# Side-chain substitutions in a minibinder against a DUF305 domain-containing protein

The target was a DUF305 domain-containing protein from Dyadobacter sp. 50-39.

Target sequence: MHEHAGHSQKNPFMAMMDTMMTKMEAAGGSISVETGFITQMIPHHEGAIAMANYQIKYGKSFVMIQLAKSILAEQTNELQKMKLWLVQAPEKSPAIDPTGFDKSMAQTMHLMMERMPDPTALTDTDHDFARIMIPHHQAAIDMAKAAISFSRDQQTSAFAKQIIASESIEVEQMSAFLNE

Starting binder: DDDFDEFLQNFLAKLLQFYYILRRQDGIGPDDPRFRRIFRRIFRDMFPDSDPDDADRAFELFLRLL

Co-folded model of the target and the binder:
Amino acid sequence: MHEHAGHSQKNPFMAMMDTMMTKMEAAGGSISVETGFITQMIPHHEGAIAMANYQIKYGKSFVMIQLAKSILAEQTNELQKMKLWLVQAPEKSPAIDPTGFDKSMAQTMHLMMERMPDPTALTDTDHDFARIMIPHHQAAIDMAKAAISFSRDQQTSAFAKQIIASESIEVEQMSAFLNE
Amino acid sequence: DDDFDEFLQNFLAKLLQFYYILRRQDGIGPDDPRFRRIFRRIFRDMFPDSDPDDADRAFELFLRLL
């Protein structure tokens, strides 16, 4: 329940976004594009997983609950792959252009928060999920595009393309819901 | 390559699901300009070095699978 007559609690999805941003900032950067991409994407995925769980528990739209279940399953699997990736491949080559990558990642985070909905536009769980998850997903797509542009590693590029393909379609599904 | 084939199958499956959502909601066919535009954007994001016509050729191949 949102209260508008005085001090109100922060929207649950926006609070999850705040937690995600704190984790991403704490993770920092890396000397390599591949590791930098993964270390940022892990907390970013954890944010999506948290929001998907909330949508499953408190949502009412069948379509958005089914989408949230799909996101939860997919991003949990991807999270496990990324964590294994960090454990198995600690030695990474220096980035070709680490400054360019860092700038792209910083711009992506800035644009994500700029694209978040105005708190007064937030209404119910189903619409809030879509309105907040769209810019969240777009940031994952933009991070994946940066990984493709700045990395020569085939494994990183293949994973980034997977993220672009699936999350772009999920953005379109959420946009379609919002335009009903 | 088994990994590439799996990627392609998953991508095509998601595209088909989205196509059927749009078809049900708006009554569109596979030649609706919105669908081609969305495919082009996704393709160029995955393959930034591709020729502009590569996305359209890939889309036409996808349409043959429908």

All structures and binding outcomes here were computed, not measured.

## Step 1: I38K and M46I

In the binder's second helix, I38 rested against target E172, and M46 against target K161, I164 and A165. The binder bearing I38K and M46I was predicted to underperform the incumbent, the best design so far, and was discarded.

K38 formed a salt bridge with E172 and I46 kept methionine's partners, but binder F7, D45 and P48 lost packing. The added charge pair may not have offset that loosening.

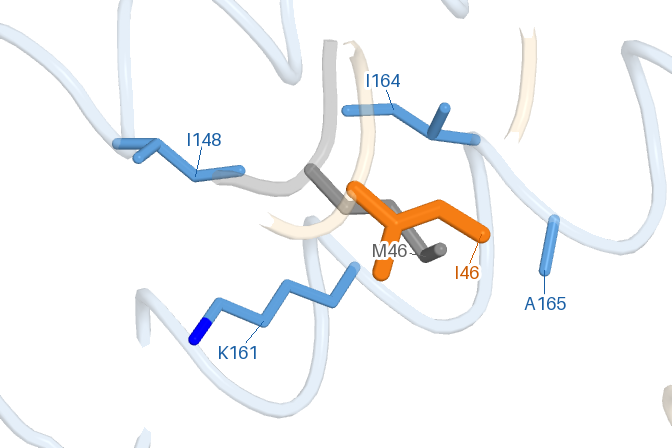
M46I beside target I148, K161, I164 and A165, with the old side chain gray, the new one orange and target residues blue. In every panel, a dashed line is a polar contact in that particular model; some don't hold up in repeat predictions, and the text doesn't count them.

## Step 2: L15A and I38L

Binder L15, in the first helix, packed against target I169, while binder I38 met target E172. With L15A and I38L, predicted binding was far weaker, so the incumbent stayed.

L38 still reached E172, but A15 only grazed I169, and binder F7 lost target K161 and A165. Alanine probably left the hydrophobic contact underfilled, though its effect was not isolated.

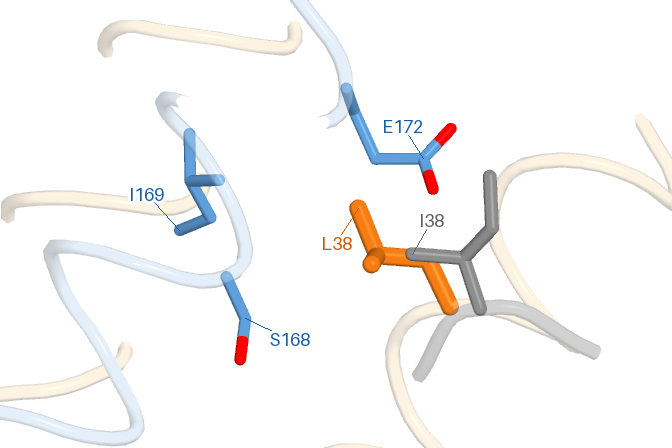
I38L near target S168, I169 and E172.

## Step 3: L15F and M46W

Binder L15 covered target I169, and binder M46 lay over target K161, I164 and A165. With L15F and M46W included, the binder was expected to fall far behind the incumbent, and was set aside.

No reliable binding pose emerged. Either aromatic ring may have been too bulky for a site that had held a slimmer aliphatic chain.

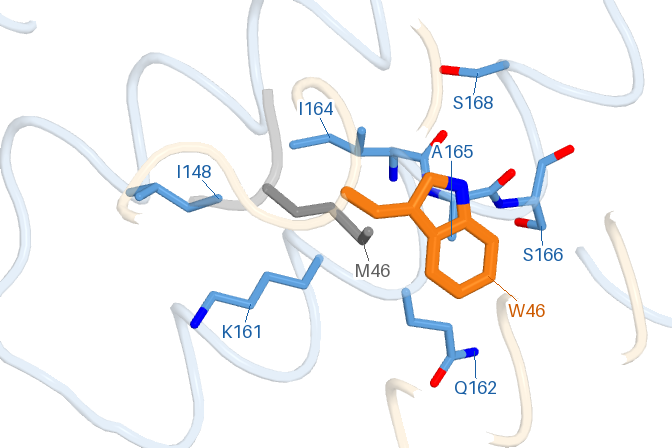
M46W laid onto the earlier design's pose, near target K161, I164 and A165.

## Step 4: F7I and Q25R

At opposite ends of the first helix, binder F7 touched target K161, Q162 and A165, and binder Q25 hydrogen-bonded to target E180. Computed affinity rose with F7I and Q25R, and this design became the incumbent.

I7 exchanged A165 for target A158. R25 lay against E180 and hydrogen-bonded to the backbone of target A176, while binder I42 gained target I169. Arginine's reach and charge plausibly suited this acidic end of the target, but either substitution could have driven the gain.

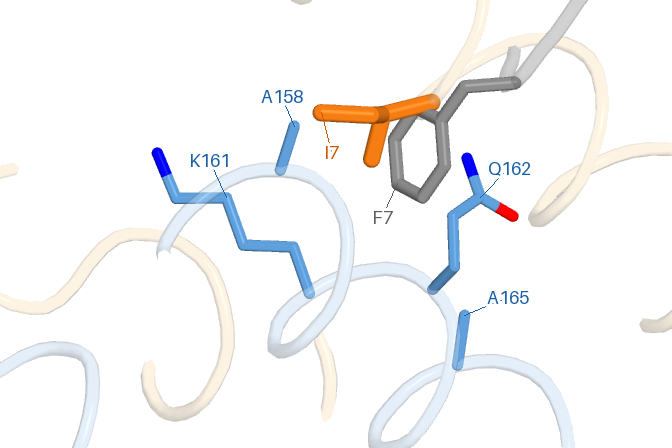
F7I among target A158, K161, Q162 and A165.

## Step 5: D3T and R41K

Binder D3 touched target A158, and binder R41, in the second helix, formed a salt bridge with target E172. Carrying D3T and R41K, the binder was predicted to bind like the incumbent, which was retained.

T3 only brushed A158, and K41 held no persistent contact. Neither original interaction appeared essential, perhaps because water competes well for exposed charges.

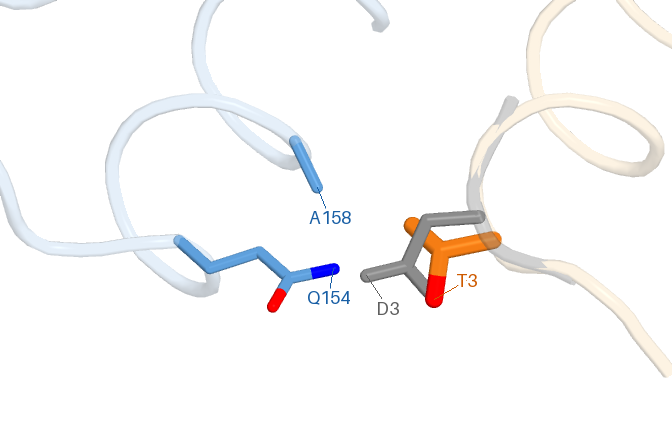
D3T near target Q154 and A158.

## Step 6: K14R and I21F

In the first helix, binder K14 paired with target E74 and E170 and lay across target S166 and I169; binder I21 touched target Q173. The binder bearing K14R and I21F performed like the incumbent in the predictions and was not adopted.

R14 kept the salt bridges and S166 but lost I169, and F21 met target V63 instead of Q173. Conserved charge and one packing partner traded for another may explain the tie.

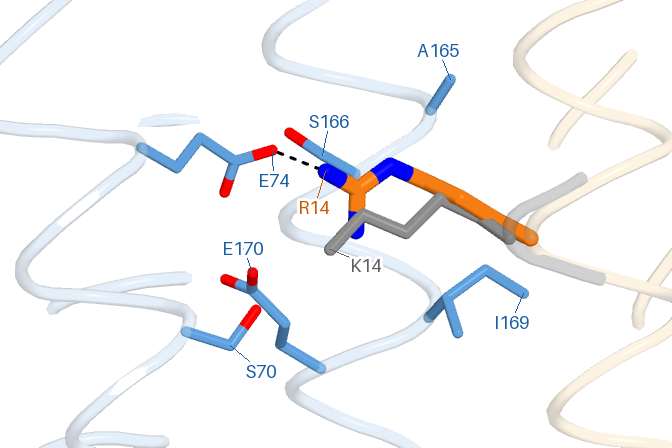
K14R near target E74, S166, I169 and E170.

## Step 7: R25N and F47I

Binder R25 engaged target A176 and E180, while binder F47, in the loop after the second helix, leaned on target K161. With R25N and F47I, the binder was expected to bind far less strongly, and both were dropped.

N25 merely skimmed target V63, and I47 found no lasting partner. Binder I7 and D45 also lost packing. The shorter side chains probably lacked the reach to secure the interface's two ends.

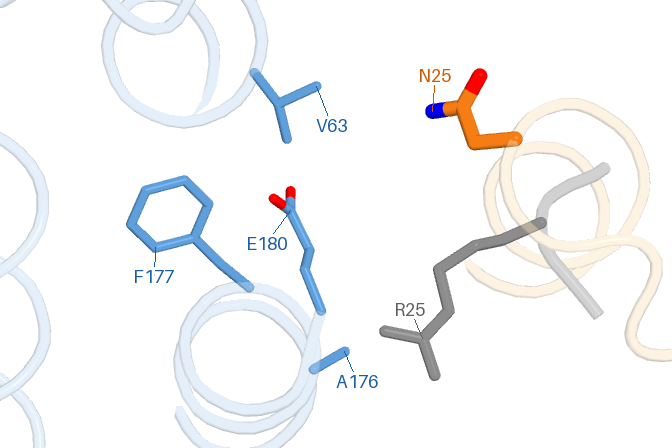
R25N near target V63, A176, F177 and E180.

## Step 8: F11S and I38L

Binder F11, in the first helix, covered target A165, and binder I38 touched target E172. With F11S and I38L included, the binder was predicted to underperform, leaving the incumbent in place.

S11 hydrogen-bonded to target Q162 and L38 added target S168, but binder F18 and I42 both lost target I169. New polar contacts probably could not replace the hydrophobic cover, although I38L may have contributed.

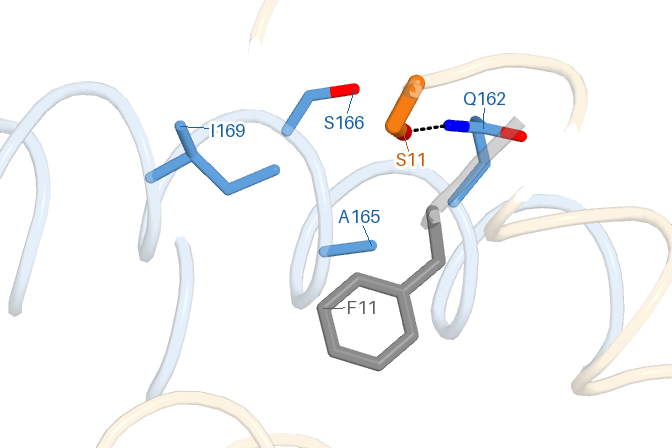
F11S near target Q162, A165, S166 and I169.

## Step 9: L15M and I42M

Binder L15 by now only grazed target I169, while binder I42, in the second helix, packed against target S168 and I169. Computed affinity fell sharply with L15M and I42M, and the pair was rejected.

The binder shifted on the target. M42 traded S168 for E172, M15 had no stable contact, and binder I7 and F11 lost packing despite new hydrogen bonds from binder K14. Replacing a compact, branched residue at 42 may have unsettled the fit.

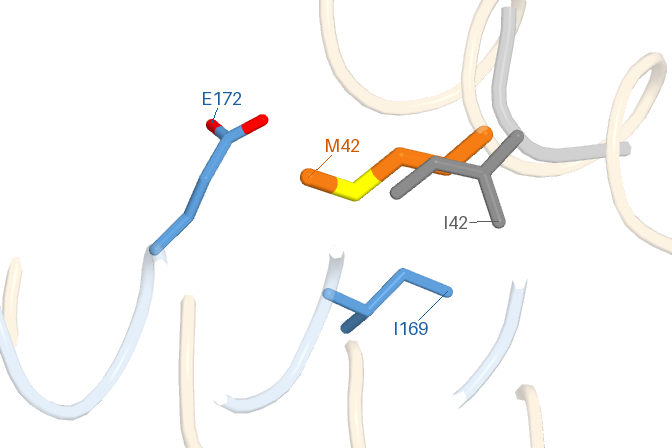
I42M near target I169 and E172, with the old binder laid onto the new pose.

## Step 10: F18N and F47Q

Binder F18, in the first helix, spanned target I169, E172 and Q173, and binder F47 touched target K161. Carrying F18N and F47Q, the binder was predicted to bind far worse than the incumbent, which stood.

N18 retained only Q173, Q47 scarcely reached K161, and binder K14 lost its bridge to target E170. The amides likely could not replace the rings' broad nonpolar surfaces.

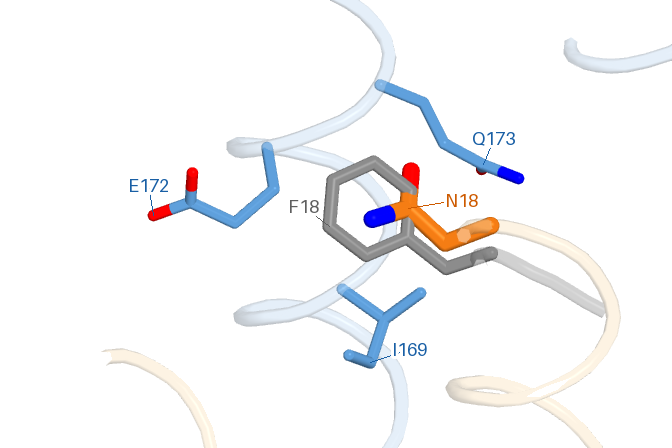
F18N beside target I169, E172 and Q173.

## Step 11: E6N and M46F

Binder E6, in the first helix, just brushed target Q162, whereas binder M46 packed against target K161, I164 and A165. The binder bearing E6N and M46F was predicted to trail the incumbent by a wide margin and was discarded.

Its placement on the target was uncertain. Since E6 had been peripheral and the M46W variant had fared similarly, crowding by a ring at 46 was the likelier cause.

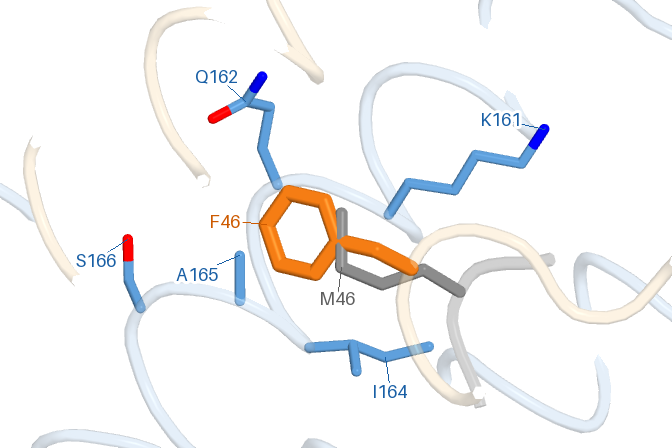
M46F laid onto the earlier design's pose, near target K161, I164 and A165.

## Step 12: I38Y and D45T

In the second helix, binder I38 touched target E172, and binder D45 formed a salt bridge with target K145. With I38Y and D45T, expected binding was much weaker, so neither was kept.

No dependable pose remained to explain the loss. Threonine removed the charge facing K145 and tyrosine added bulk, and either might have mattered.

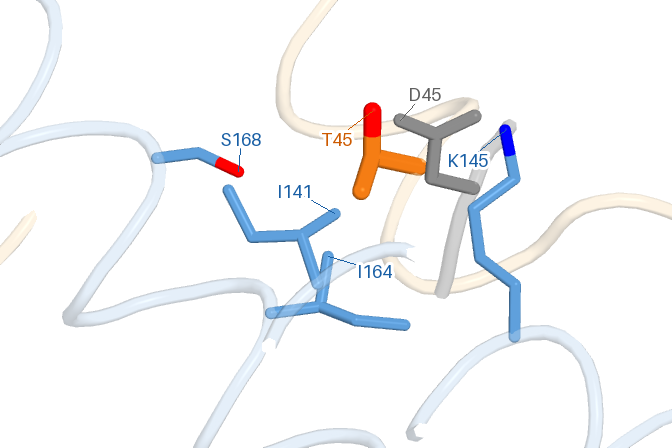
D45T laid onto the earlier design's pose, near target I141, K145, I164 and S168.

## Step 13: I21F and M46I

Binder I21 met target Q173, and binder M46 met target K161, I164 and A165. With I21F and M46I included, the binder was predicted to track the incumbent closely and did not replace it.

F21 reached target V63 and A176. I46 preserved methionine's contacts, although binder F47 and P48 lost theirs. Isoleucine appeared to fit at 46, and the loop contacts seemed expendable here.

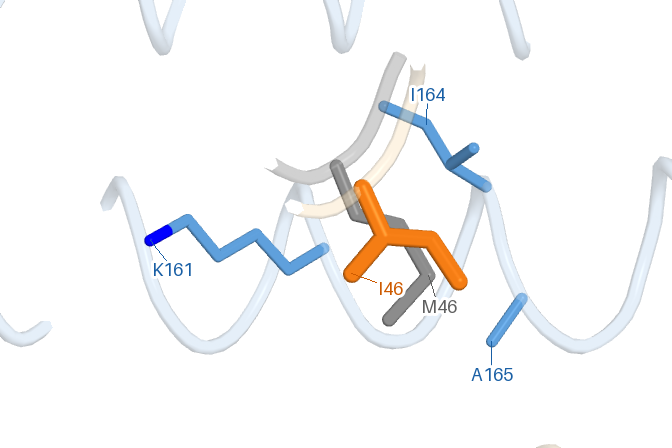
M46I beside target K161, I164 and A165.

## Step 14: K14E and I38M

Binder K14 bridged to target E74 and E170 and packed on target S166 and I169; binder I38 touched target E172. Computed affinity stayed about level with K14E and I38M, and the incumbent remained.

E14 gave up the salt bridges and sat near the like-charged E74, but packed against and hydrogen-bonded to S166. M38 kept E172. The contacts did not fully explain this tolerance, which suggested that positive charge at 14 was optional.

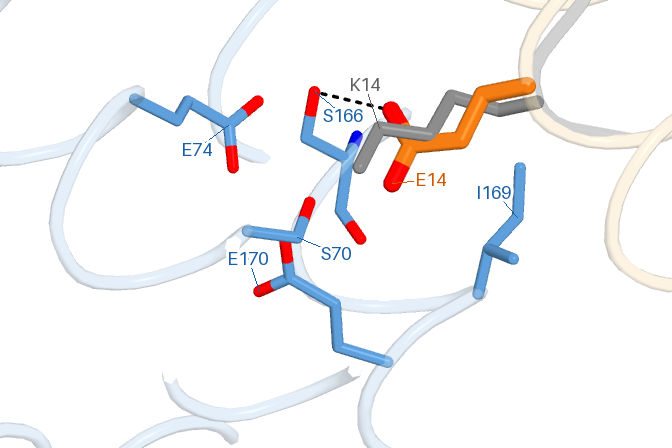
K14E near target E74, S166, I169 and E170.

## Step 15: L15M and M46I

Binder L15 made only glancing contact with target I169, and binder M46 covered target K161, I164 and A165. Carrying L15M and M46I, the binder was predicted to bind better, and it became the incumbent.

M15 packed against I169 and I46 kept methionine's partners, while binder F11 lost A165 and binder F47 and P48 lost their contacts. Methionine's reach may have helped at 15. Yet L15M had accompanied a steep loss alongside I42M, so any benefit apparently depended on its neighbors.

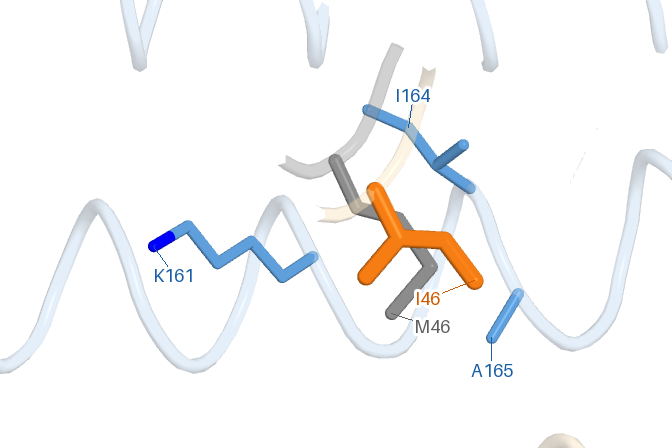
M46I against target K161, I164 and A165.

## Step 16: I7F and K14G

Binder I7 touched target A158, K161 and Q162, while binder K14 engaged target E74, S166, I169 and E170. The binder bearing I7F and K14G was predicted to underperform the incumbent heavily and was rejected.

F7 lost Q162, G14 scarcely met I169, and binder D3, N10 and F11 lost contacts. Since glutamate had been tolerated at 14, glycine's missing side chain and poor helix propensity were likelier problems than lost charge. I7F may also have contributed.

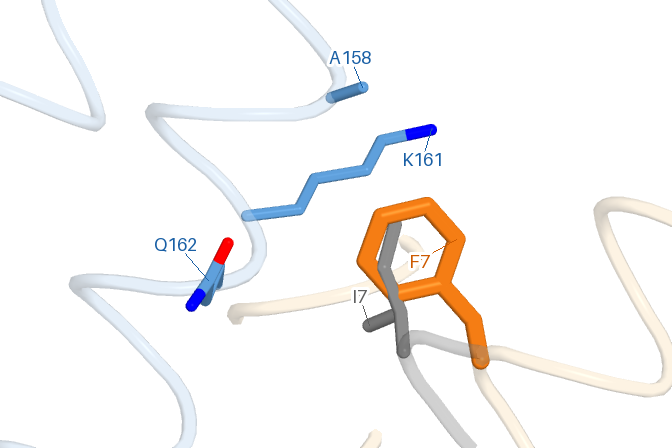
I7F near target A158, K161 and Q162.

## The resulting design

The best design, from step 15, carried F7I, L15M, Q25R and M46I. It had a confidently modelled interface and was predicted to bind far better than the starting binder.

Final binder: DDDFDEILQNFLAKMLQFYYILRRRDGIGPDDPRFRRIFRRIFRDIFPDSDPDDADRAFELFLRLL

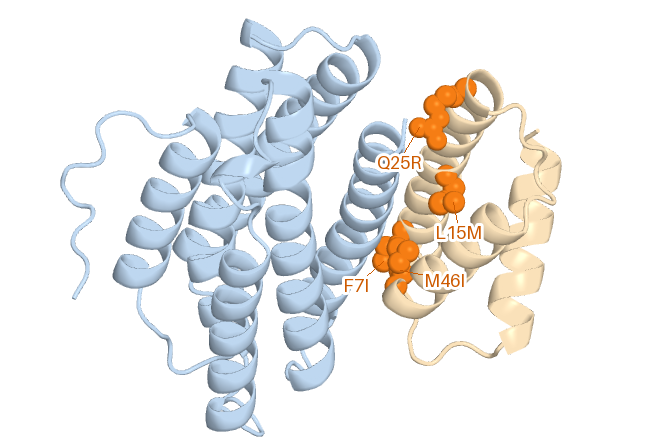
The whole final complex, with the target pale blue, the binder pale orange and side chains that differ from the start as orange spheres.

## What the predictions favored

The predictions favored hydrophobic cover around target I169, supplied by binder F11, M15, F18 and I42. They also favored compact aliphatic residues nearby: binder I7 against target A158, K161 and Q162, and binder I46 against target K161, I164 and A165, where methionine also fitted.

At the edges, the favored design placed binder R25 against target A176 and E180, and binder D45 opposite target K145. Binder position 14 accepted long side chains of either charge, and the salt bridge from binder R41 seemed dispensable.

The predictions argued against aromatic rings at binder position 46, small or polar replacements at 11, 15 and 18, and glycine at 14. Methionine at 42, asparagine at 25 and leucine at 38 also appeared only in weaker-predicted designs. Every step paired two substitutions, so these individual preferences remained inferences.